# Nanobody edits against bacterial Cas2

This site on Cas2, a bacterial CRISPR-associated endoribonuclease, mixes positively charged side chains with aromatic and aliphatic ones. A binder has to cover the greasy surface without burying a charge that has no partner.

Target sequence: MRIVLFFDLPVTTKVARRHYTRFHAFLLRDGYDMLQFSVYSRLCNGMDQSQKHLVRIEQNLPPEGSIRTLCLTDKQFGRMQHWIGAPTQHEKKVTSQQLILL

Starting nanobody: QVQLVESGGGSVQAGGSLRLSCAASGNTRLIFAMGWFRQGPGKEREGVASIITRDGSTYYTDSVKGRFTISQDNAKNTIYLQMNSLKPEDTAMYFCAGKAIPTDVVLDPDDYTYWGRGTQVTVSS

Modelled complex:
């Protein structure tokens, strides 16, 4: 199971950019991989663990902007199309039958 | 996650030249822009030059325009600062930095997330 996070955060003031940077750093520390700017994903071990991850997001919210999350199965996430660019290393570890054997 | 390593600092006489290098490694996809910052004794860190890695757009503080040139080699994940016509006022610790926020505000050190350890540049009169 994967949590996918999308945000649109204000960047027009120095305070807003500080909040952006802090939230970005929090996501990386909390085990998220940045798929592309403003889009992140992390592995989640079942629905109970997903709630713990969502609670930590709520505790670290910036004061303004839009933040959305979506929980996907590994199969749904593995169906992601890559039209331009390469998958991240984190995506490669979790998108195939070979990852199950690891 | 991201590691930045500067090189090329040293001592030079006024009017001389130096070339700084900064190699990025690790998850370099996290970097929207890279820049050079400097801090003199008892002074605040200030922006010198920056480059947006995707399109190669460059930005300079006024005091270095026409003397300094930032460039990149994307195949090596490396940026450079060519410093010509050096002045004693250019004496500082020079830092490479990486910016995670995708905005055009690119010379403010408070907007940068990843930092190198710095390299000393000393310009004698």
């Amino acid at each position: 199971m994967r949590i996918v996070l999308f945000f649109d955060l204000p960047v027009t003031t120095k305070v807003a950019r500080r909040h952006y940077t802090r939230f970005h750093a929090f996501l990386l520390r909390d085990g998220y991989d940045m798929l592309q700017f403003s889009v992140y994903s992390r592995l989640c071990n079942g629905m109970d663990q997903s709630q713990k991850h969502l609670v930590r997001i709520e505790q670290n919210l910036p004061p303004e902007g839009s933040i959305r999350t979506l929980c996907l199965t590994d199969k749904q996430f593995g169906r992601m199309q890559h039209w331009i660019g390469a998958p991240t290393q984190h995506e490669k570890k979790v998108t195939s039958q070979q990852l199950i054997l690891l | 996650q991201v590691q930045l390593v500067e090189s090329g600092g040293g001592s030079v006489q006024a009017g001389g030249s130096l070339r700084l290098s900064c190699a990025a490694s690790g998850n370099t996809r996290l970097i929207f822009a890279m820049g050079w910052f400097r801090q003199g004794p008892g002074k605040e860190r200030e922006g010198v030059a920056s480059i947006i890695t995707r399109d190669g757009s460059t930005y300079y503080t006024d005091s270095v325009k026409g003397r300094f040139t930032i460039s990149q080699d994307n195949a090596k994940n490396t940026i450079y600062l060519q410093m010509n016509s050096l002045k004693p006022e250019d004496t500082a610790m020079y830092f490479c930095a990486g910016k995670a926020i995708p905005t055009d505000v690119v010379l403010d050190p408070d907007d940068y997330t990843y930092w190198g350890r710095g390299t000393q540049v000393t310009v004698s009169s």

None of these binders has been made or assayed, and all structures and outcomes are computed. Numbering is sequential along each chain and follows no antibody scheme.

Initially, the binder's CDR1 meets target L28, M34, F37 and T88. Its CDR3 lies across target V11, Y20, H24 and F37 and forms salt bridges with K14 and R17. Every edit is to the binder, and each mutant is built from and compared with the running best.

1. F32->Y/R54->M/D108->Y is predicted to be harmful, so the starting design stays. No reliable binding mode emerges. Binder F32 normally touches target F37, R54 in CDR2 has no stable partner, and D108 pairs with target K14. Losing that charge pair is a plausible cost, though the edits cannot be separated.

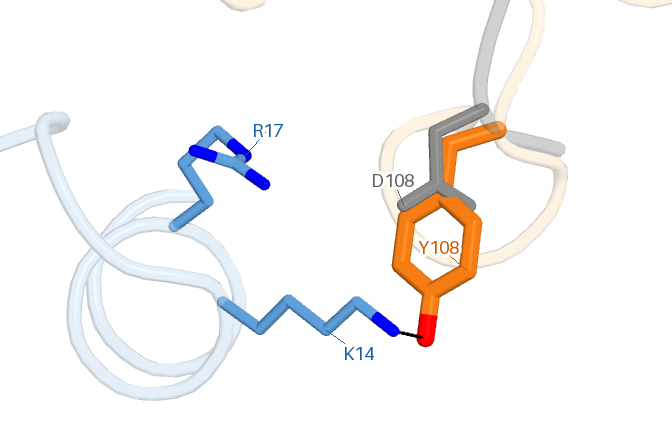
D108->Y near target K14 and R17, with the old side chain gray, the new one orange and target residues blue. Throughout, dashed lines are the polar contacts of just the one model drawn; the text follows the consensus of the predictions, so the two can differ.

2. L30->N/K99->M/P109->D is predicted to be helpful and becomes the running best. In CDR1, N30 keeps leucine's contact with target M34 but loses L28. CDR3 positions 99 and 109 have no lasting contacts before or after. Binder T103 gains target R17, while P102 leaves F37. The contacts do not explain the gain, although a more negative binder may suit this basic site.

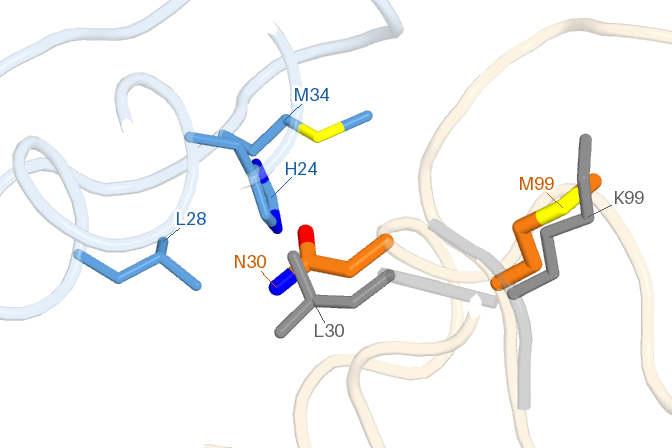
L30->N and K99->M with target H24, L28 and M34.

3. I101->Q is predicted to be very harmful and is dropped. The CDR3 isoleucine nestles against target V11, R17 and Y20, whereas the glutamine version cannot be placed with confidence. A polar amide probably fits poorly among a valine, an aromatic ring and arginine's hydrocarbon stem.

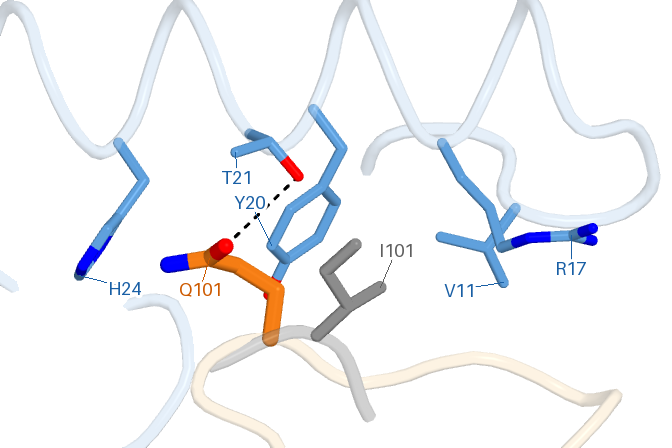
I101->Q among target V11, R17, Y20, T21 and H24.

4. For I101->G/D108->N/Y114->E, the prediction is severe harm, and the running best stands. The complex becomes uncertain. The edits remove isoleucine's packing, the charge facing target K14 and the tyrosine that hydrogen-bonds to target H24, and any of these could matter.

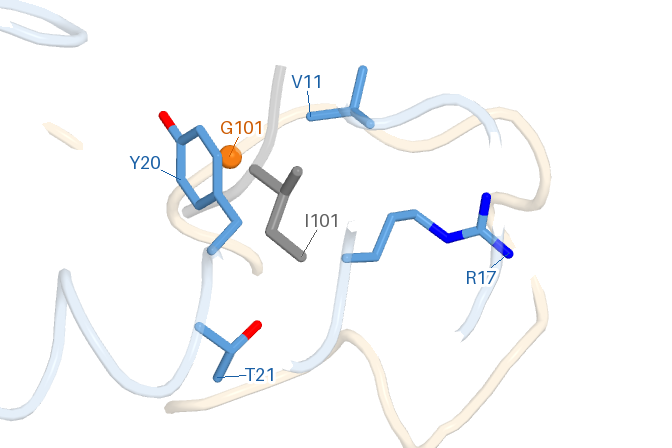
I101->G, laid onto the earlier design's pose, with target V11, R17, Y20 and T21.

5. N30->L/F32->W is predicted to be very helpful, and both edits are carried forward. The restored leucine reaches target L28 as well as M34, and tryptophan takes over the contact with F37. Binder P102 returns to F37, while Y114 loses its hydrogen bond to H24. Better nonpolar coverage likely outweighs that loss.

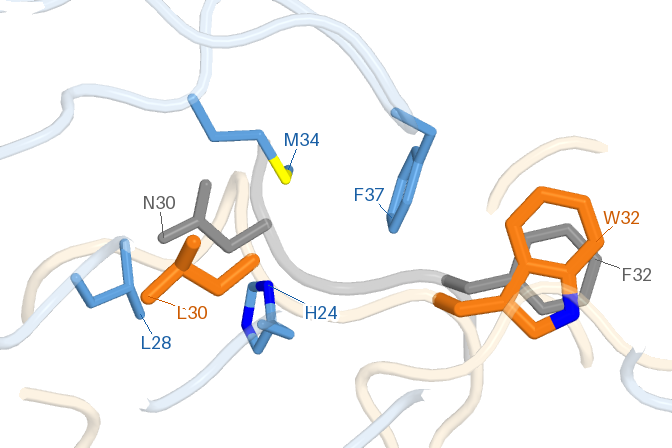
N30->L and F32->W with target H24, L28, M34 and F37.

6. M99->L is predicted to be helpful, giving a new running best. Neither side chain touches the target consistently, so contacts offer no explanation. The less flexible leucine might help support CDR3.

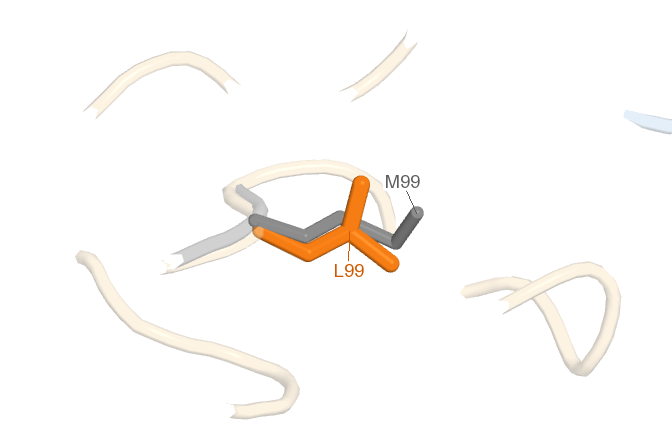
M99->L, with no target residue close enough to draw.

7. T103->N is predicted to do great harm and is discarded. Threonine rests against target V11 and R17. Asparagine keeps V11 and adds a hydrogen bond to its backbone, but gives up R17. The new bond apparently cannot replace the fit of the small, branched side chain.

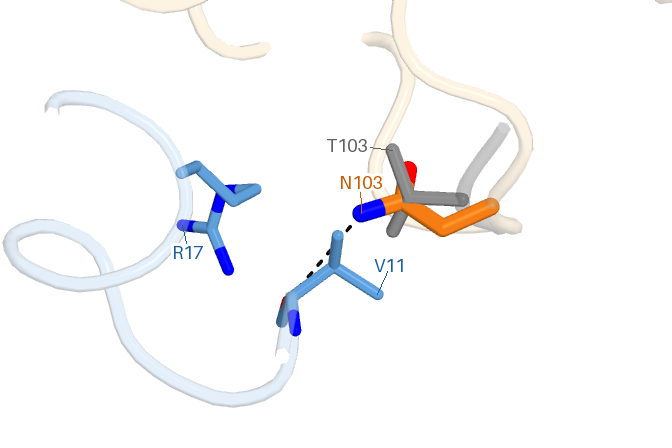
T103->N beside target V11 and R17.

8. W32->F/L99->K is predicted to be very harmful and is not kept. With no dependable model, the fate of the ring contact with target F37 is unknown. Lysine also restores a positive charge at a noncontacting position, which may be unwelcome near a basic site. Of the earlier changes, only P109->D remains here, so it seems insufficient alone.

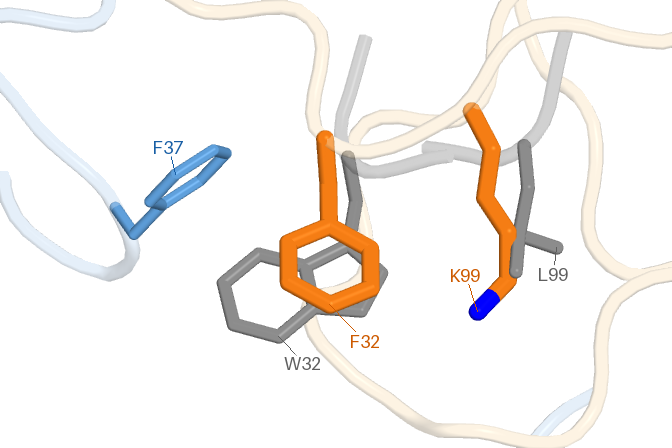
W32->F and L99->K with target F37.

9. Large predicted harm follows I101->S/D108->A/T113->K, which is set aside. The binder has no convincing placement. Serine shrinks the side chain facing target V11, R17 and Y20, alanine cannot pair with K14, and lysine adds charge where threonine grazes T21. Their shares of the loss are unknown.

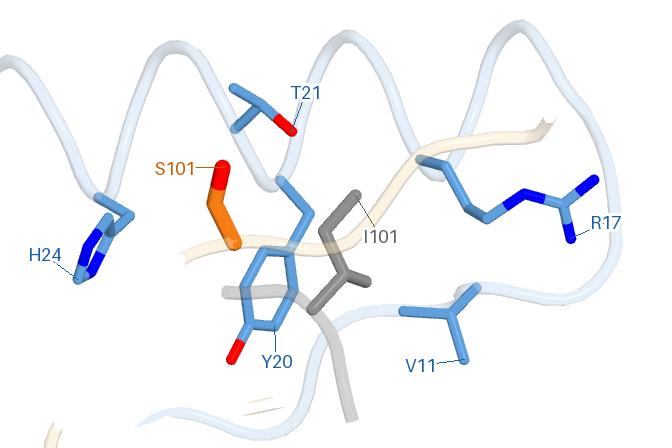
I101->S with target V11, R17, Y20, T21 and H24.

10. I31->T/T103->I/T113->W is predicted to be very harmful, leaving the running best unchanged. Position 31 still skims target F37, and I103 retains V11 and R17. W113 spreads across target T21, H24, A25 and L28, and binder L30 gains Q36. However, binder R29 loses T88, I101 loses R17 and P102 loses Y20. The added bulk may push existing contacts apart.

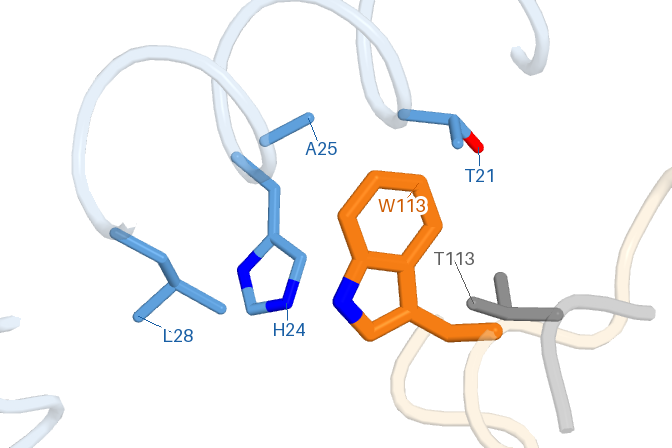
T113->W against target T21, H24, A25 and L28.

11. L30->M/D111->E is predicted to be harmful and is dropped. In the running best, L30 now touches only target M34, and methionine adds L28. Glutamate preserves aspartate's packing and salt bridge with target R17. No lost contact accounts for the result, but longer, more flexible side chains may cost more to hold still.

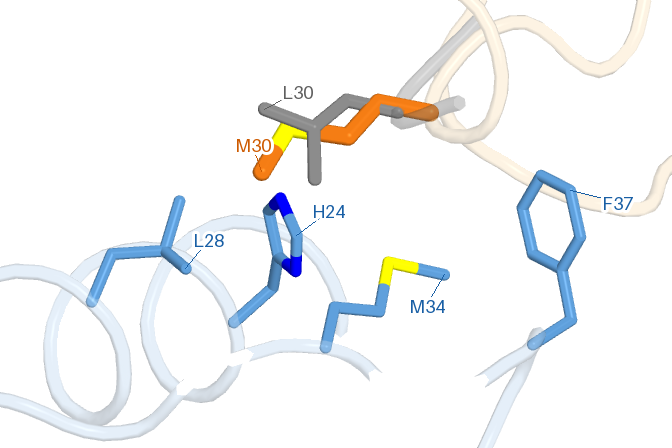
L30->M with target H24, L28, M34 and F37.

12. The prediction for L30->M/I31->W is strongly harmful, so neither edit stays. M30 again spans target L28 and M34, and binder A100 gains H24. Tryptophan, like isoleucine, only brushes target F37. Its bulk adds little contact and might disturb CDR1.

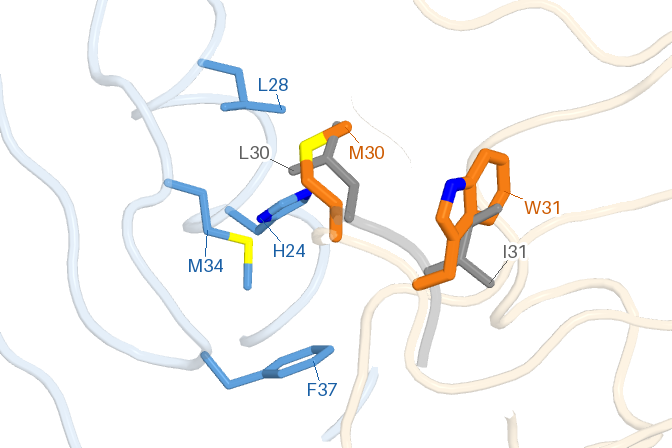
L30->M and I31->W with target H24, L28, M34 and F37.

13. I101->F is predicted to be very harmful and is rejected. The ring still meets target V11, R17 and Y20, and binder A100 gains H24. Yet binder R29 separates from T88, P102 from Y20 and T103 from V11. Hydrophobicity is evidently not enough, and the larger ring may displace its neighbors.

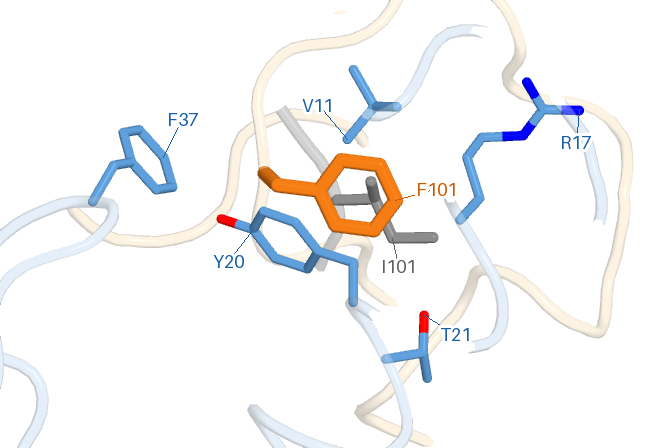
I101->F among target V11, R17, Y20, T21 and F37.

14. L30->F is predicted to be harmful, so leucine stays. Phenylalanine keeps target M34 and adds L28. The extra contact does not explain a loss, though a flat ring may fit less well than a branched chain.

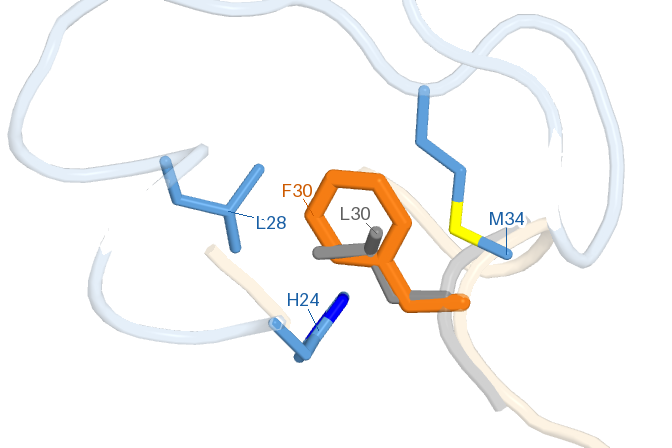
L30->F near target H24, L28 and M34.

15. L30->N/I31->M is predicted to cause major harm and is discarded. N30 still touches target M34, and M31 remains at the fringe of F37. Binder A100 gains contact with target H24, and Y114 hydrogen-bonds to it again. Placing an amide against methionine may be costly, but the edit at 31 could also contribute.

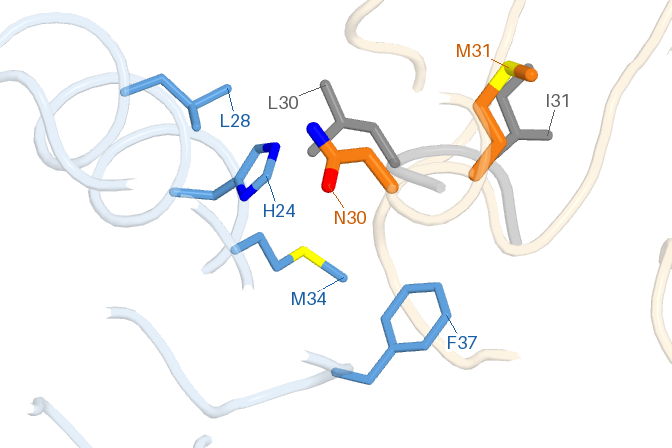
L30->N and I31->M with target H24, L28, M34 and F37.

16. L30->N/W32->F is predicted to be very harmful and is not adopted. The contacts with target M34 and F37 persist, and binder A100 gains H24. This undoes the edits of mutant 5, again suggesting that the more extensive nonpolar surface of L30 and W32 together is preferred.

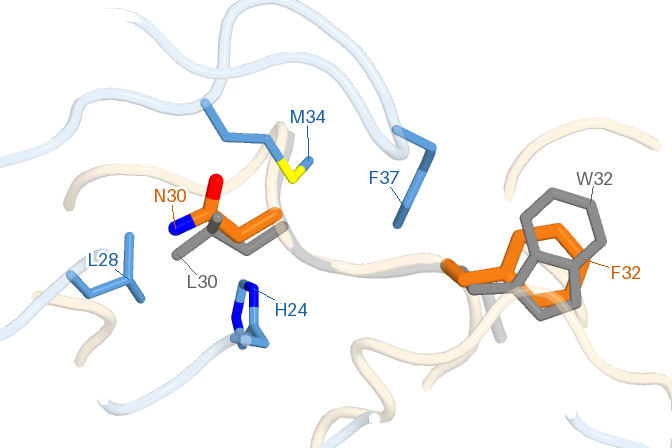
L30->N and W32->F with target H24, L28, M34 and F37.

17. With I31->V/P102->I/T103->R, the predicted harm is large, and the running best holds. No trustworthy complex results. Valine trims a marginal contact with target F37, isoleucine replaces the rigid proline lying against Y20 and F37, and arginine replaces the threonine beside V11 and R17. Loop distortion and charge repulsion are both possible.

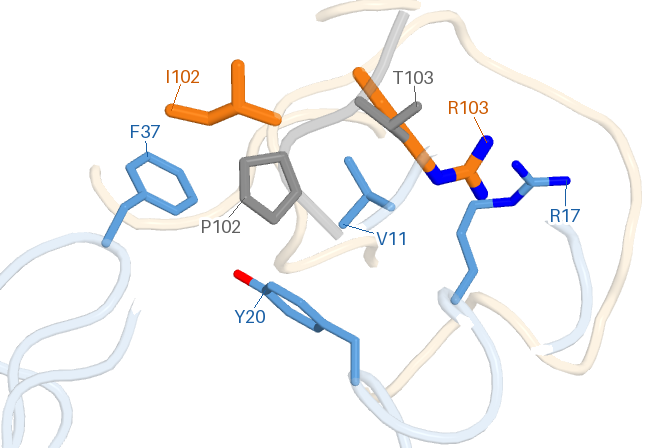
T103->R and P102->I with target V11, R17, Y20 and F37.

18. L30->M/I101->L is predicted to be very harmful and is dropped. M30 adds target L28 to M34, while L101 keeps V11, R17 and Y20. Contacts leave the loss unexplained. Because L30->M also appears in the milder mutant 11, isoleucine's branching may matter, although this pair cannot establish that.

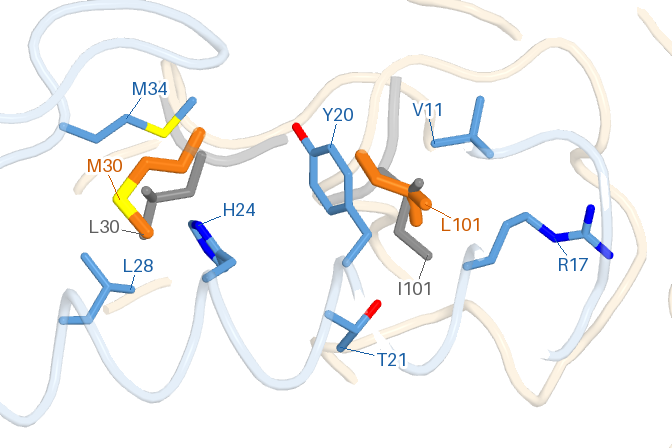
I101->L and L30->M with target V11, R17, Y20, L28 and M34.

19. W32->F/T53->I is predicted to be harmless, with about the same result as the running best, which stays. Phenylalanine maintains the contact with target F37, and CDR2 position 53 has no regular partner either way. Unless I53 compensates, the smaller ring suffices, which points toward the edits at 99 and 30 as the costs in mutants 8 and 16.

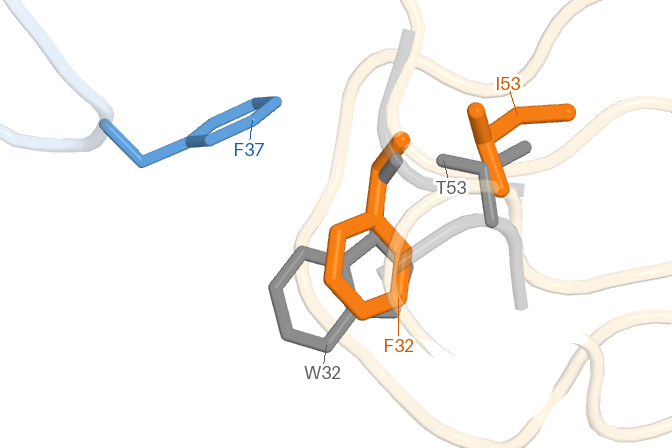
W32->F and T53->I with target F37.

The best design overall is mutant 6, which differs from the start by F32->W/K99->L/P109->D. It is predicted to be a large improvement, with a confidently modelled interface.

Final nanobody: QVQLVESGGGSVQAGGSLRLSCAASGNTRLIWAMGWFRQGPGKEREGVASIITRDGSTYYTDSVKGRFTISQDNAKNTIYLQMNSLKPEDTAMYFCAGLAIPTDVVLDDDDYTYWGRGTQVTVSS

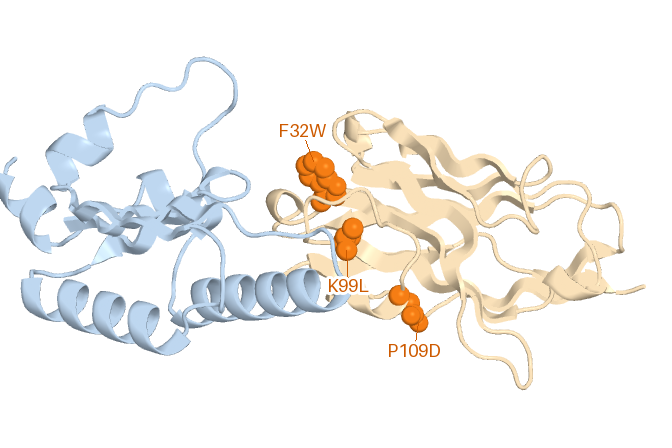
The final complex, with the target pale blue, the binder pale orange and side chains that differ from the start as orange spheres.

The predictions favor a closely fitted CDR3, with isoleucine at 101 against target V11, R17 and Y20, and threonine at 103 against V11 and R17. Binder P102 covers target Y20 and F37, and V105 adjoins R17. Acidic side chains answer the target's charges, with binder D108 and D110 pairing with K14 and D111 with R17, although none is examined alone.

In CDR1, the predictions favor leucine at 30 against target M34 and an aromatic ring at 32 against F37, whether tryptophan or possibly phenylalanine. Binder R29 hydrogen-bonds to the backbone of target M34 and L35 and touches T88. Away from direct contact, leucine is preferred at 99.

The predictions argue against a polar or aromatic replacement at 101, asparagine at 103 and phenylalanine at 30. Less certainly, they disfavor removing acidic groups or adding positive ones. Above all, they discourage gaining new contacts at the expense of the fit around target V11, R17 and Y20.